The target is the small ribosomal subunit protein bS20 from Planctomycetota.

Target sequence: MPNIDSAKKRMRQDKKRHARNKWRKQRVREQIKTFLEALRVKDVAAAEAEYKKVCSILDKVSSTSTMHKNTAARKKSRLAARLNTLKAA

Starting nanobody (VHH), numbered sequentially along the chain: QVQLVESGGGLVQAGGSLRLSCAASGNIYPDDVMGWYRQTPGSQRELVATIFVYDLDSAGNTNYVDSVKGRFTISGDNAKNTVYLQMSSLKPEDTAVYYCNLEGDDEDTFGGKDYWGQGTQVTVSS

Predicted complex (target, then binder):
């Protein structure tokens, strides 16, 4: 088999993998942004609801190659600290 | 990718003040962390102050090493993606190269990556 056909297959697989990673990254970042906006306006009930959604998407994405579970745990911990600061005020 | 450019270092007498600036360009996100580190020859870089990118305009949720609390203030301008370090009551032991840092992610995944500036020299004379 020519090396050209194998190279074309790898290129298509790389493009598909990059698109999935970018889509997953965008979803995570949108949810984190929504949570941070709830913190900015000091809406505790909204921030708590959005934090649960952040944890859910972090758990889902960290089951894929886009995010390691240690990274998900770190992001959860840092964002929880922000929520706890608002609730203590 | 992210590029960081520091400015504002120089020579100042003890008790004086300086303001360091770090302009960031590239893909910068609100949950990224920016900060200042400092290093003297023969030592490891040490943390000075950190702030979330989200908090640049409000100066909320900052961290400082104990030796600079009450003397240094980290702040920023979110519209310019710029972080500042206002240093006051400077002491000779504050003499170091100051580095800007951004704690972000690589391009393709959420693999963490540190970005560093070239550094700016601060010298405090007695």
């Amino acid at each position: 088999m020519p090396n050209i056909d194998s190279a074309k297959k790898r290129m298509r697989q790389d493009k598909k993998r990059h698109a999935r990673n970018k889509w997953r990254k965008q979803r995570v970042r949108e949810q984190i942004k929504t949570f941070l906006e709830a913190l900015r306006v000091k809406d505790v009930a909204a921030a708590e609801a959005e934090y649960k959604k952040v944890c859910s998407i972090l758990d889902k994405v960290s089951s894929t190659s886009t995010m390691h579970k240690n990274t998900a745990a770190r992001k959860k911990s840092r964002l929880a600290a922000r929520l706890n600061t608002l609730k203590a005020a | 990718q992210v590029q960081l450019v520091e400015s504002g270092g120089g020579l100042v007498q003890a008790g004086g003040s300086l303001r360091l600036s770090c302009a960031a360009s590239g893909n910068i996100y609100p949950d990224d962390v920016m900060g200042w580190y400092r290093q003297t020859p023969g030592s490891q870089r040490e943390l000075v102050a950190t702030i979330f990118v989200y908090d640049l305009d409000s100066a909320g949720n900052t961290n400082y090493v104990d030796s600079v609390k009450g003397r240094f203030t980290i702040s920023g301008d979110n519209a310019k993606n710029t972080v500042y370090l206002q240093m006051s009551s400077l002491k000779p032991e504050d003499t170091a190269v100051y580095y800007c840092n951004l704690e972000g992610d690589d391009e393709d995944t959420f693999g963490g990556k540190d970005y560093w500036g070239q550094g700016t020299q601060v010298t405090v004379s007695s």

All structures and effects described here are computed, and none has been confirmed by experiment.

## Candidate 1: D106P

D106, in the binder's CDR3, hydrogen-bonds to target K25 through the backbone. Its replacement with proline is disfavored by the calculation, and the complex can no longer be modelled reliably. Proline removes a charge and restricts the backbone, either of which could unsettle the loop.

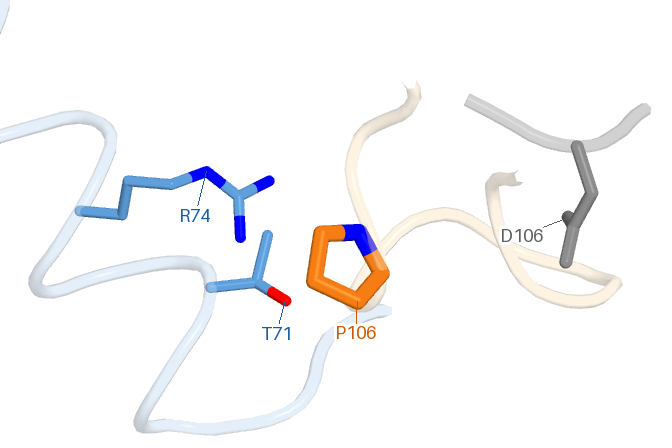
D106P is laid onto the earlier pose near target T71 and R74, with the old side chain gray, the new one orange and target residues blue. Dashes in these pictures mark polar contacts in a single prediction; the text counts only contacts that most of the models share.

## Candidate 2: D108G

Further along CDR3, D108 hydrogen-bonds to H18 and N21 on a target helix. D108G scores below the starting design and has no dependable binding geometry. Glycine cannot supply those side-chain bonds and probably loosens the loop as well.

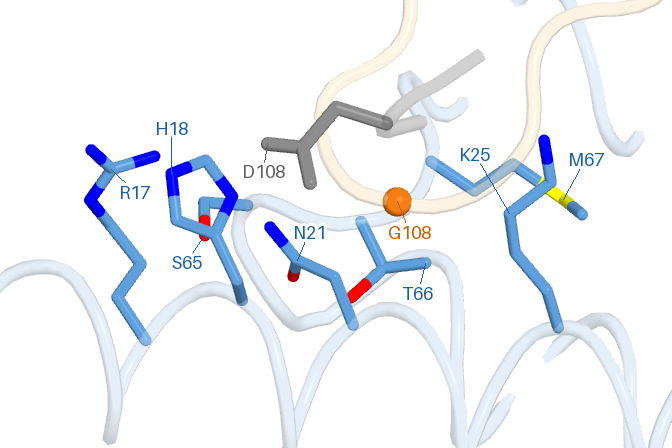
D108G is superposed on the earlier pose, with target residues including H18, N21 and K25.

## Candidate 3: F110Y/G112L

In CDR3, F110 lies against target K25, V28, R29, T66, M67 and K75 and pairs its backbone with T66, while G112 has no consistent contact. Predicted affinity is higher with F110Y/G112L, and both replacements are kept.

Y110 lies along the target loop from S65 to H68, pairing its backbone with H68 and making a backbone hydrogen bond to T71. L112 rests against target T71 and R74. The loop appears to reseat, with leucine adding nonpolar surface that glycine lacked, but neither replacement can be credited alone.

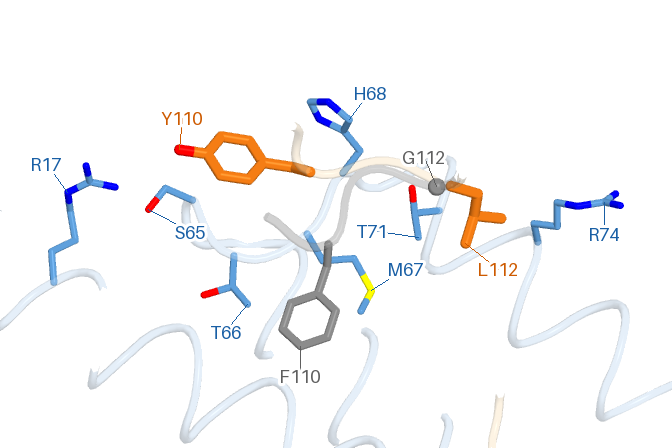
F110Y/G112L is shown with the old binder laid onto the new pose, near target residues including T66, H68, T71 and R74.

## Candidate 4: Y29I

The binder's Y29, in CDR1, rests against target R29. With Y29I, the design scores far below the best design so far, and its placement on the target becomes uncertain. A flat aromatic ring suits arginine's planar, charged group, an interaction that branched isoleucine probably cannot reproduce.

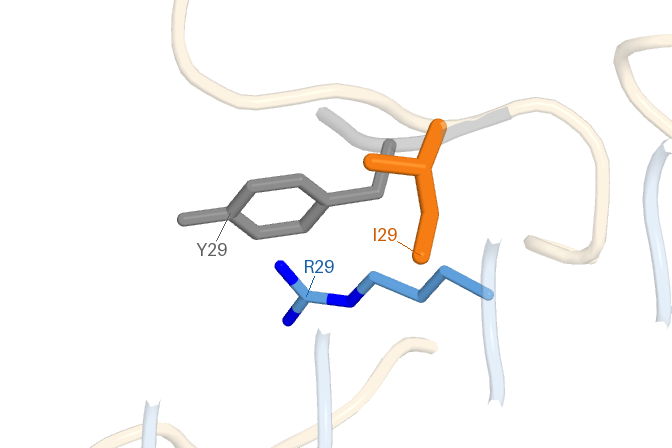
Y29I is shown beside target R29.

## Candidate 5: F52L

F52 in CDR2 contacts target L36, L79 and R82. F52L leaves predicted affinity essentially unchanged and is not carried forward. Leucine retains only the R82 contact, and the binder's D31, Y54 and E103 also lose some packing. The contacts do not explain why these losses cost so little.

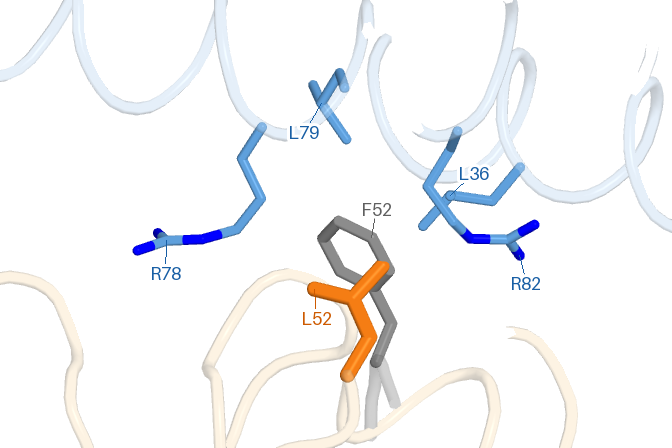
F52L is shown among target L36, R78, L79 and R82.

## Candidate 6: G111N

G111 in CDR3 only grazes target H68 and T71. The calculation is indifferent to G111N, so glycine stays. Asparagine remains just as peripheral, suggesting that the position has room for a side chain but gains little from a neutral amide.

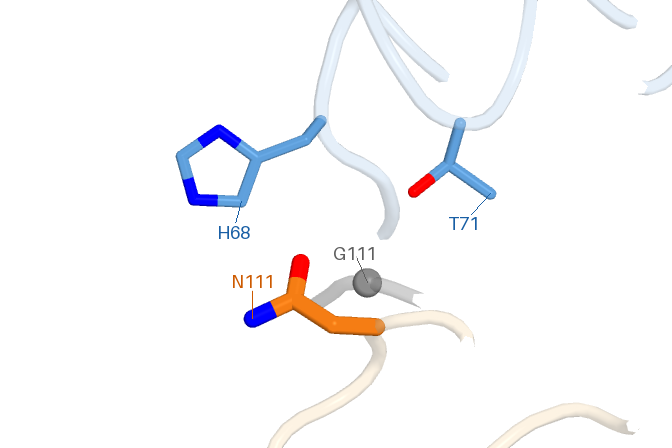
G111N is shown near target H68 and T71.

## Candidate 7: Y54W/Y110L

Y54 in CDR2 lies against target K33, L36, E37 and R40, with a hydrogen bond to E37 and a backbone bond to R40. Y110 in CDR3 follows the target's S65–H68 loop. Y54W/Y110L is disfavored, and no reliable complex emerges. Tryptophan is bulkier and lacks the hydroxyl, while leucine gives up the ring, so either could be responsible.

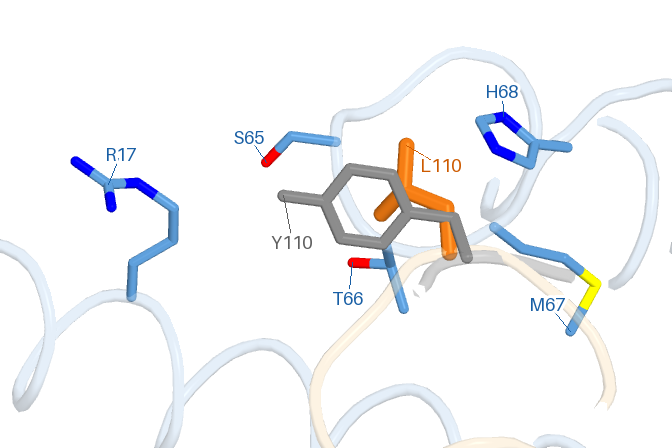
Y110L is shown with target R17, S65, T66, M67 and H68.

## Candidate 8: S58W

S58 in CDR2 makes only glancing contact with target R40. S58W scores above the best design so far and is carried forward. Tryptophan now lies against R40, and since no other contact changes, the gain plausibly comes from its broad ring covering the arginine side chain.

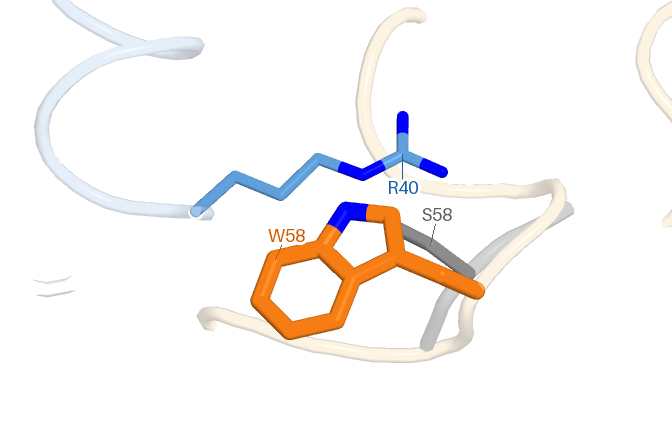
S58W is shown beside target R40.

## Candidate 9: G111D

The binder's G111, still at the margin of target H68 and T71, now becomes aspartate. The calculation favors this replacement, which is retained.

D111 itself stays peripheral, but its neighbors shift. The binder's D105 trades a salt bridge with target R29 for one with K25 and gains a backbone hydrogen bond to R29, while E107 reaches target K22. Because asparagine made no difference here, negative charge near this basic surface is the likely advantage.

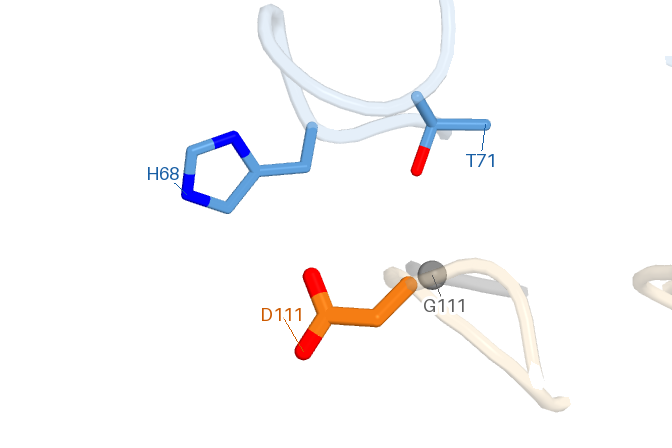
G111D is shown near target H68 and T71.

## Candidate 10: D111S

D111S puts a small neutral residue in place of the aspartate that skirts target H68 and T71. Predicted affinity is lower, and aspartate stays. Serine makes no lasting contact, the binder's D105 loses its backbone bond to target R29, and Y110 loses both its contact with target M67 and its backbone pairing with H68. Again, charge here seems to help position the surrounding loop.

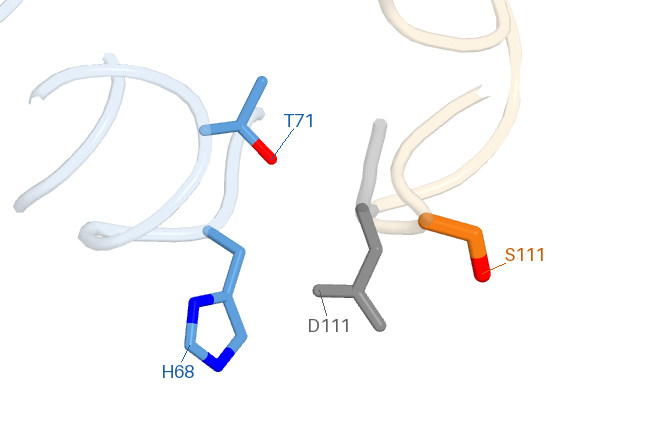
D111S is shown with target H68 and T71.

## Candidate 11: W58E/E103W

W58 in CDR2 covers target R40, and E103 in CDR3 forms salt bridges with target R74 and R78. W58E/E103W is strongly disfavored, leaving the binding mode unresolved. Tryptophan at 103 cannot form those bridges, and glutamate at 58 removes the ring that had proved helpful. Their shares of the loss cannot be separated.

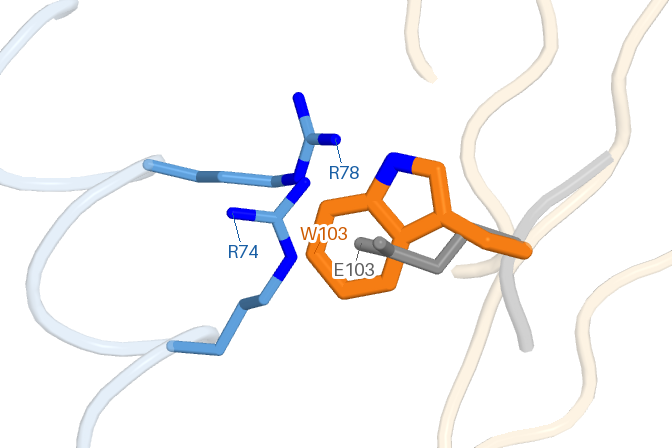
E103W is laid onto the earlier pose beside target R74 and R78.

## Candidate 12: D105Q

D105 in CDR3 forms salt bridges with target K25 and K75 and a backbone hydrogen bond to R29. D105Q brings a much lower predicted affinity.

Glutamine hydrogen-bonds to R29 but makes neither salt bridge. The binder's D106, E107 and D108 also lose their respective links to target K25, K22 and H18, although Y110 gains contact with K25. A carboxylate between the lysines probably anchors this whole stretch.

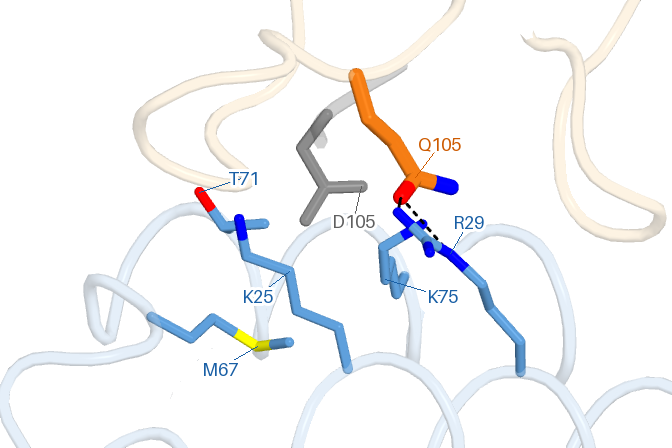
D105Q is shown among target residues including K25, R29 and K75.

## Candidate 13: D55I

D55 in CDR2 sits at the fringe of target L36 and R40. D55I scores far below the best design so far. Yet isoleucine lies against both residues, and the binder's W58 gains contact with target L39, R82 and L86. The added packing does not explain the result; the loss of negative charge near R40 may outweigh it.

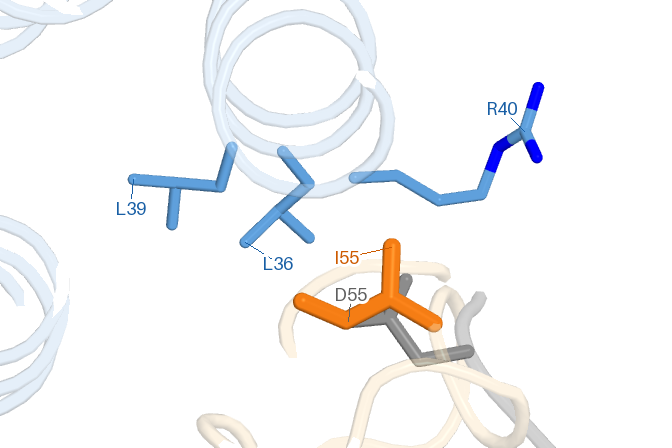
D55I is shown with target L36, L39 and R40.

## Candidate 14: D108E/T109R

In CDR3, D108 hydrogen-bonds to target H18, and T109 makes a backbone hydrogen bond to target K25. The calculation strongly disfavors D108E/T109R and gives no trustworthy arrangement of the chains. Arginine may be repelled near K25, or the longer glutamate may fit poorly at H18; the pair does not distinguish these causes.

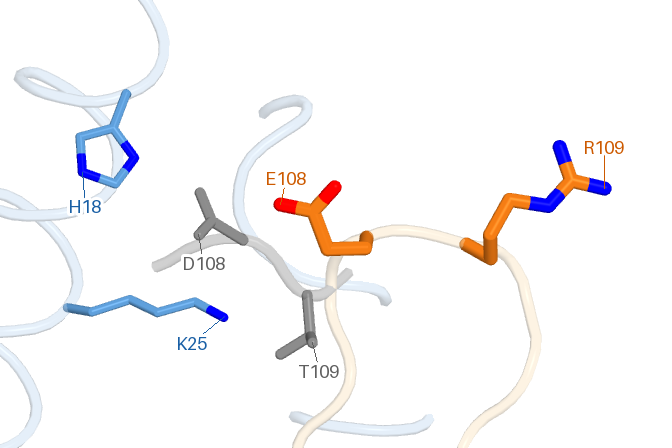
D108E/T109R is superposed on the earlier pose near target H18 and K25.

## Candidate 15: D105Y

D105Y places an aromatic ring where the binder's aspartate bridges target K25 and K75. Predicted affinity is far lower. Tyrosine touches and hydrogen-bonds to K75, and the binder's D114 gains a salt bridge with target R74, but D106, E107 and D108 lose the same links as with glutamine. That shared pattern in such different neutral side chains points to the missing charge.

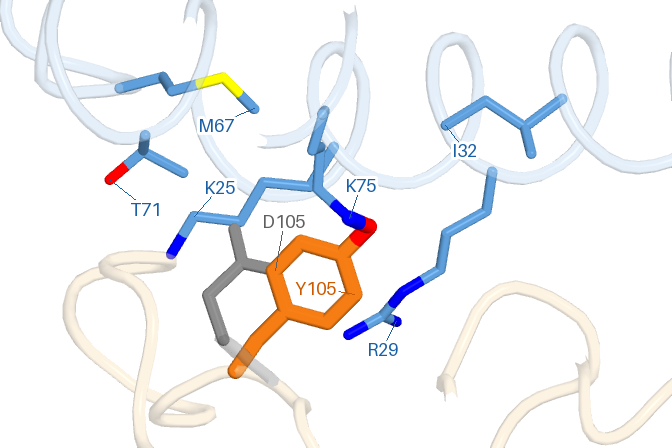
D105Y is shown among target residues including K25, R29 and K75.

## Candidate 16: T109D

T109D changes the side chain of a CDR3 residue that meets target K25 through a backbone hydrogen bond. The replacement is favored and joins the design. D109 preserves that bond, while the binder's D108 settles against target H18 and regains its hydrogen bond to N21. No new salt bridge appears, so the benefit may come from general electrostatic attraction and a better-seated loop.

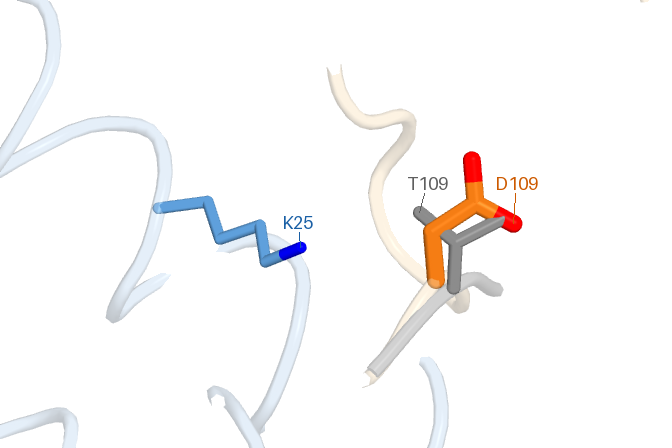
T109D is shown beside target K25.

## Candidate 17: Y29S/I51M

Y29 in CDR1 lies against target R29, whereas I51 in CDR2 only brushes target R82. Y29S/I51M falls far below the best design so far.

Serine scarcely reaches R29, and methionine has no persistent contact. The binder's D31 and D105 lose their bonds to target R29, and D105 also loses its salt bridge with K25; new contacts from Y54 and D114 do not compensate. Loss of the ring is a plausible cause given Y29I, though I51M may contribute.

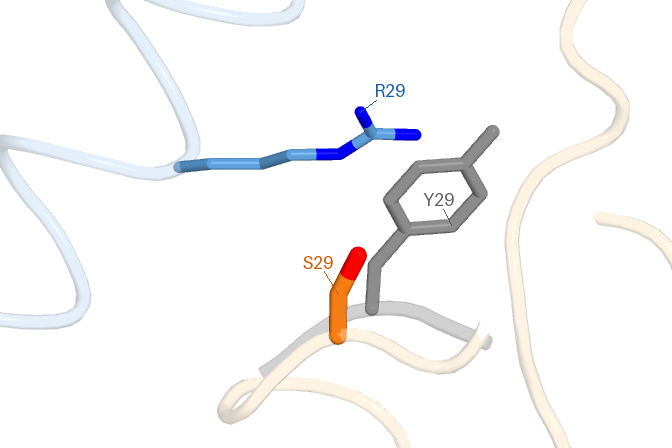
Y29S is shown beside target R29.

## Candidate 18: D108N/D109Y

In CDR3, D108 hydrogen-bonds to target H18 and N21, and D109 keeps the backbone bond to target K25. With D108N/D109Y, predicted affinity is much lower, and both aspartates are retained.

Asparagine has no stable contact, while tyrosine lies against target K25 and R29 without the backbone bond. Farther away, the binder's P30, F52 and D55 lose interactions with target K33, R78 and R40, respectively. Removing both charges probably shifts the binder, although neither replacement is isolated.

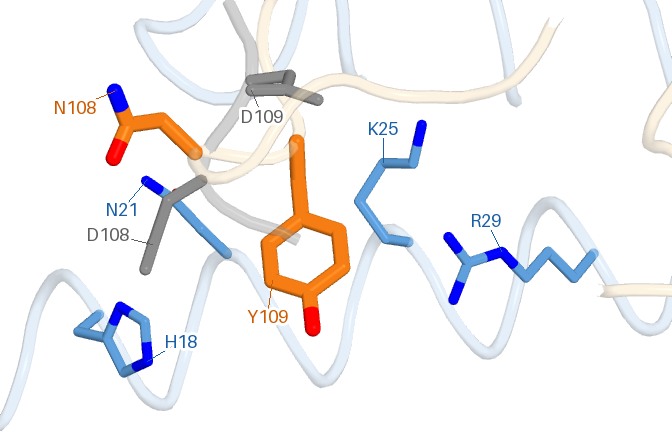
D108N/D109Y is shown with target H18, N21, K25 and R29.

## The resulting design

The best design overall is candidate 16, which carries S58W/T109D/F110Y/G111D/G112L. It scores far above the starting nanobody, and its interface is predicted with confidence.

Final sequence: QVQLVESGGGLVQAGGSLRLSCAASGNIYPDDVMGWYRQTPGSQRELVATIFVYDLDWAGNTNYVDSVKGRFTISGDNAKNTVYLQMSSLKPEDTAVYYCNLEGDDEDDYDLKDYWGQGTQVTVSS

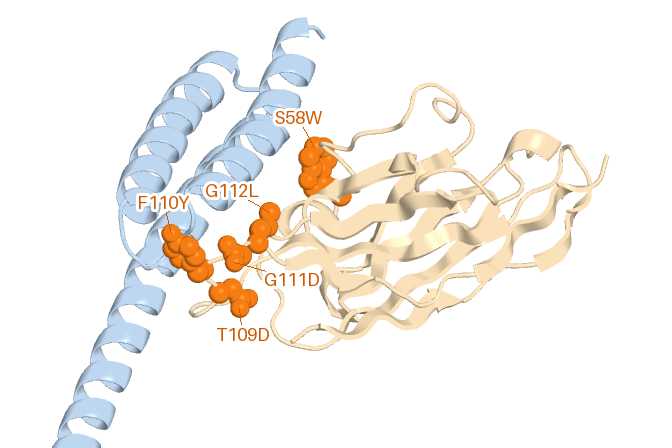
The final complex is shown with the target pale blue, the binder pale orange and the side chains that differ from the start as orange spheres.

## What the predictions favor

Against this lysine- and arginine-rich surface, the predictions favor an acidic CDR3. The clearest requirement is the binder's D105, between target K25 and K75. E103 pairs with target R74 and R78, and D108 hydrogen-bonds to target H18 and N21, although E103 was changed only alongside another residue. Aspartate is also preferred at binder positions 109 and 111, even without direct salt bridges, and at 55 near target R40.

Large side chains are favored at particular sites: the binder's Y29 against target R29, W58 against target R40, and the Y110/L112 pair along the target's S65–H68 loop, T71 and R74. The binder's Y54 lies along the target helix from K33 to R40, and neighboring position 52 accepts either phenylalanine or leucine.

The calculations argue against proline at binder position 106, glycine at 108, and loss of the ring at 29. Above all, they disfavor exchanging these interface carboxylates for neutral side chains, even when the new residue makes additional nonpolar contact.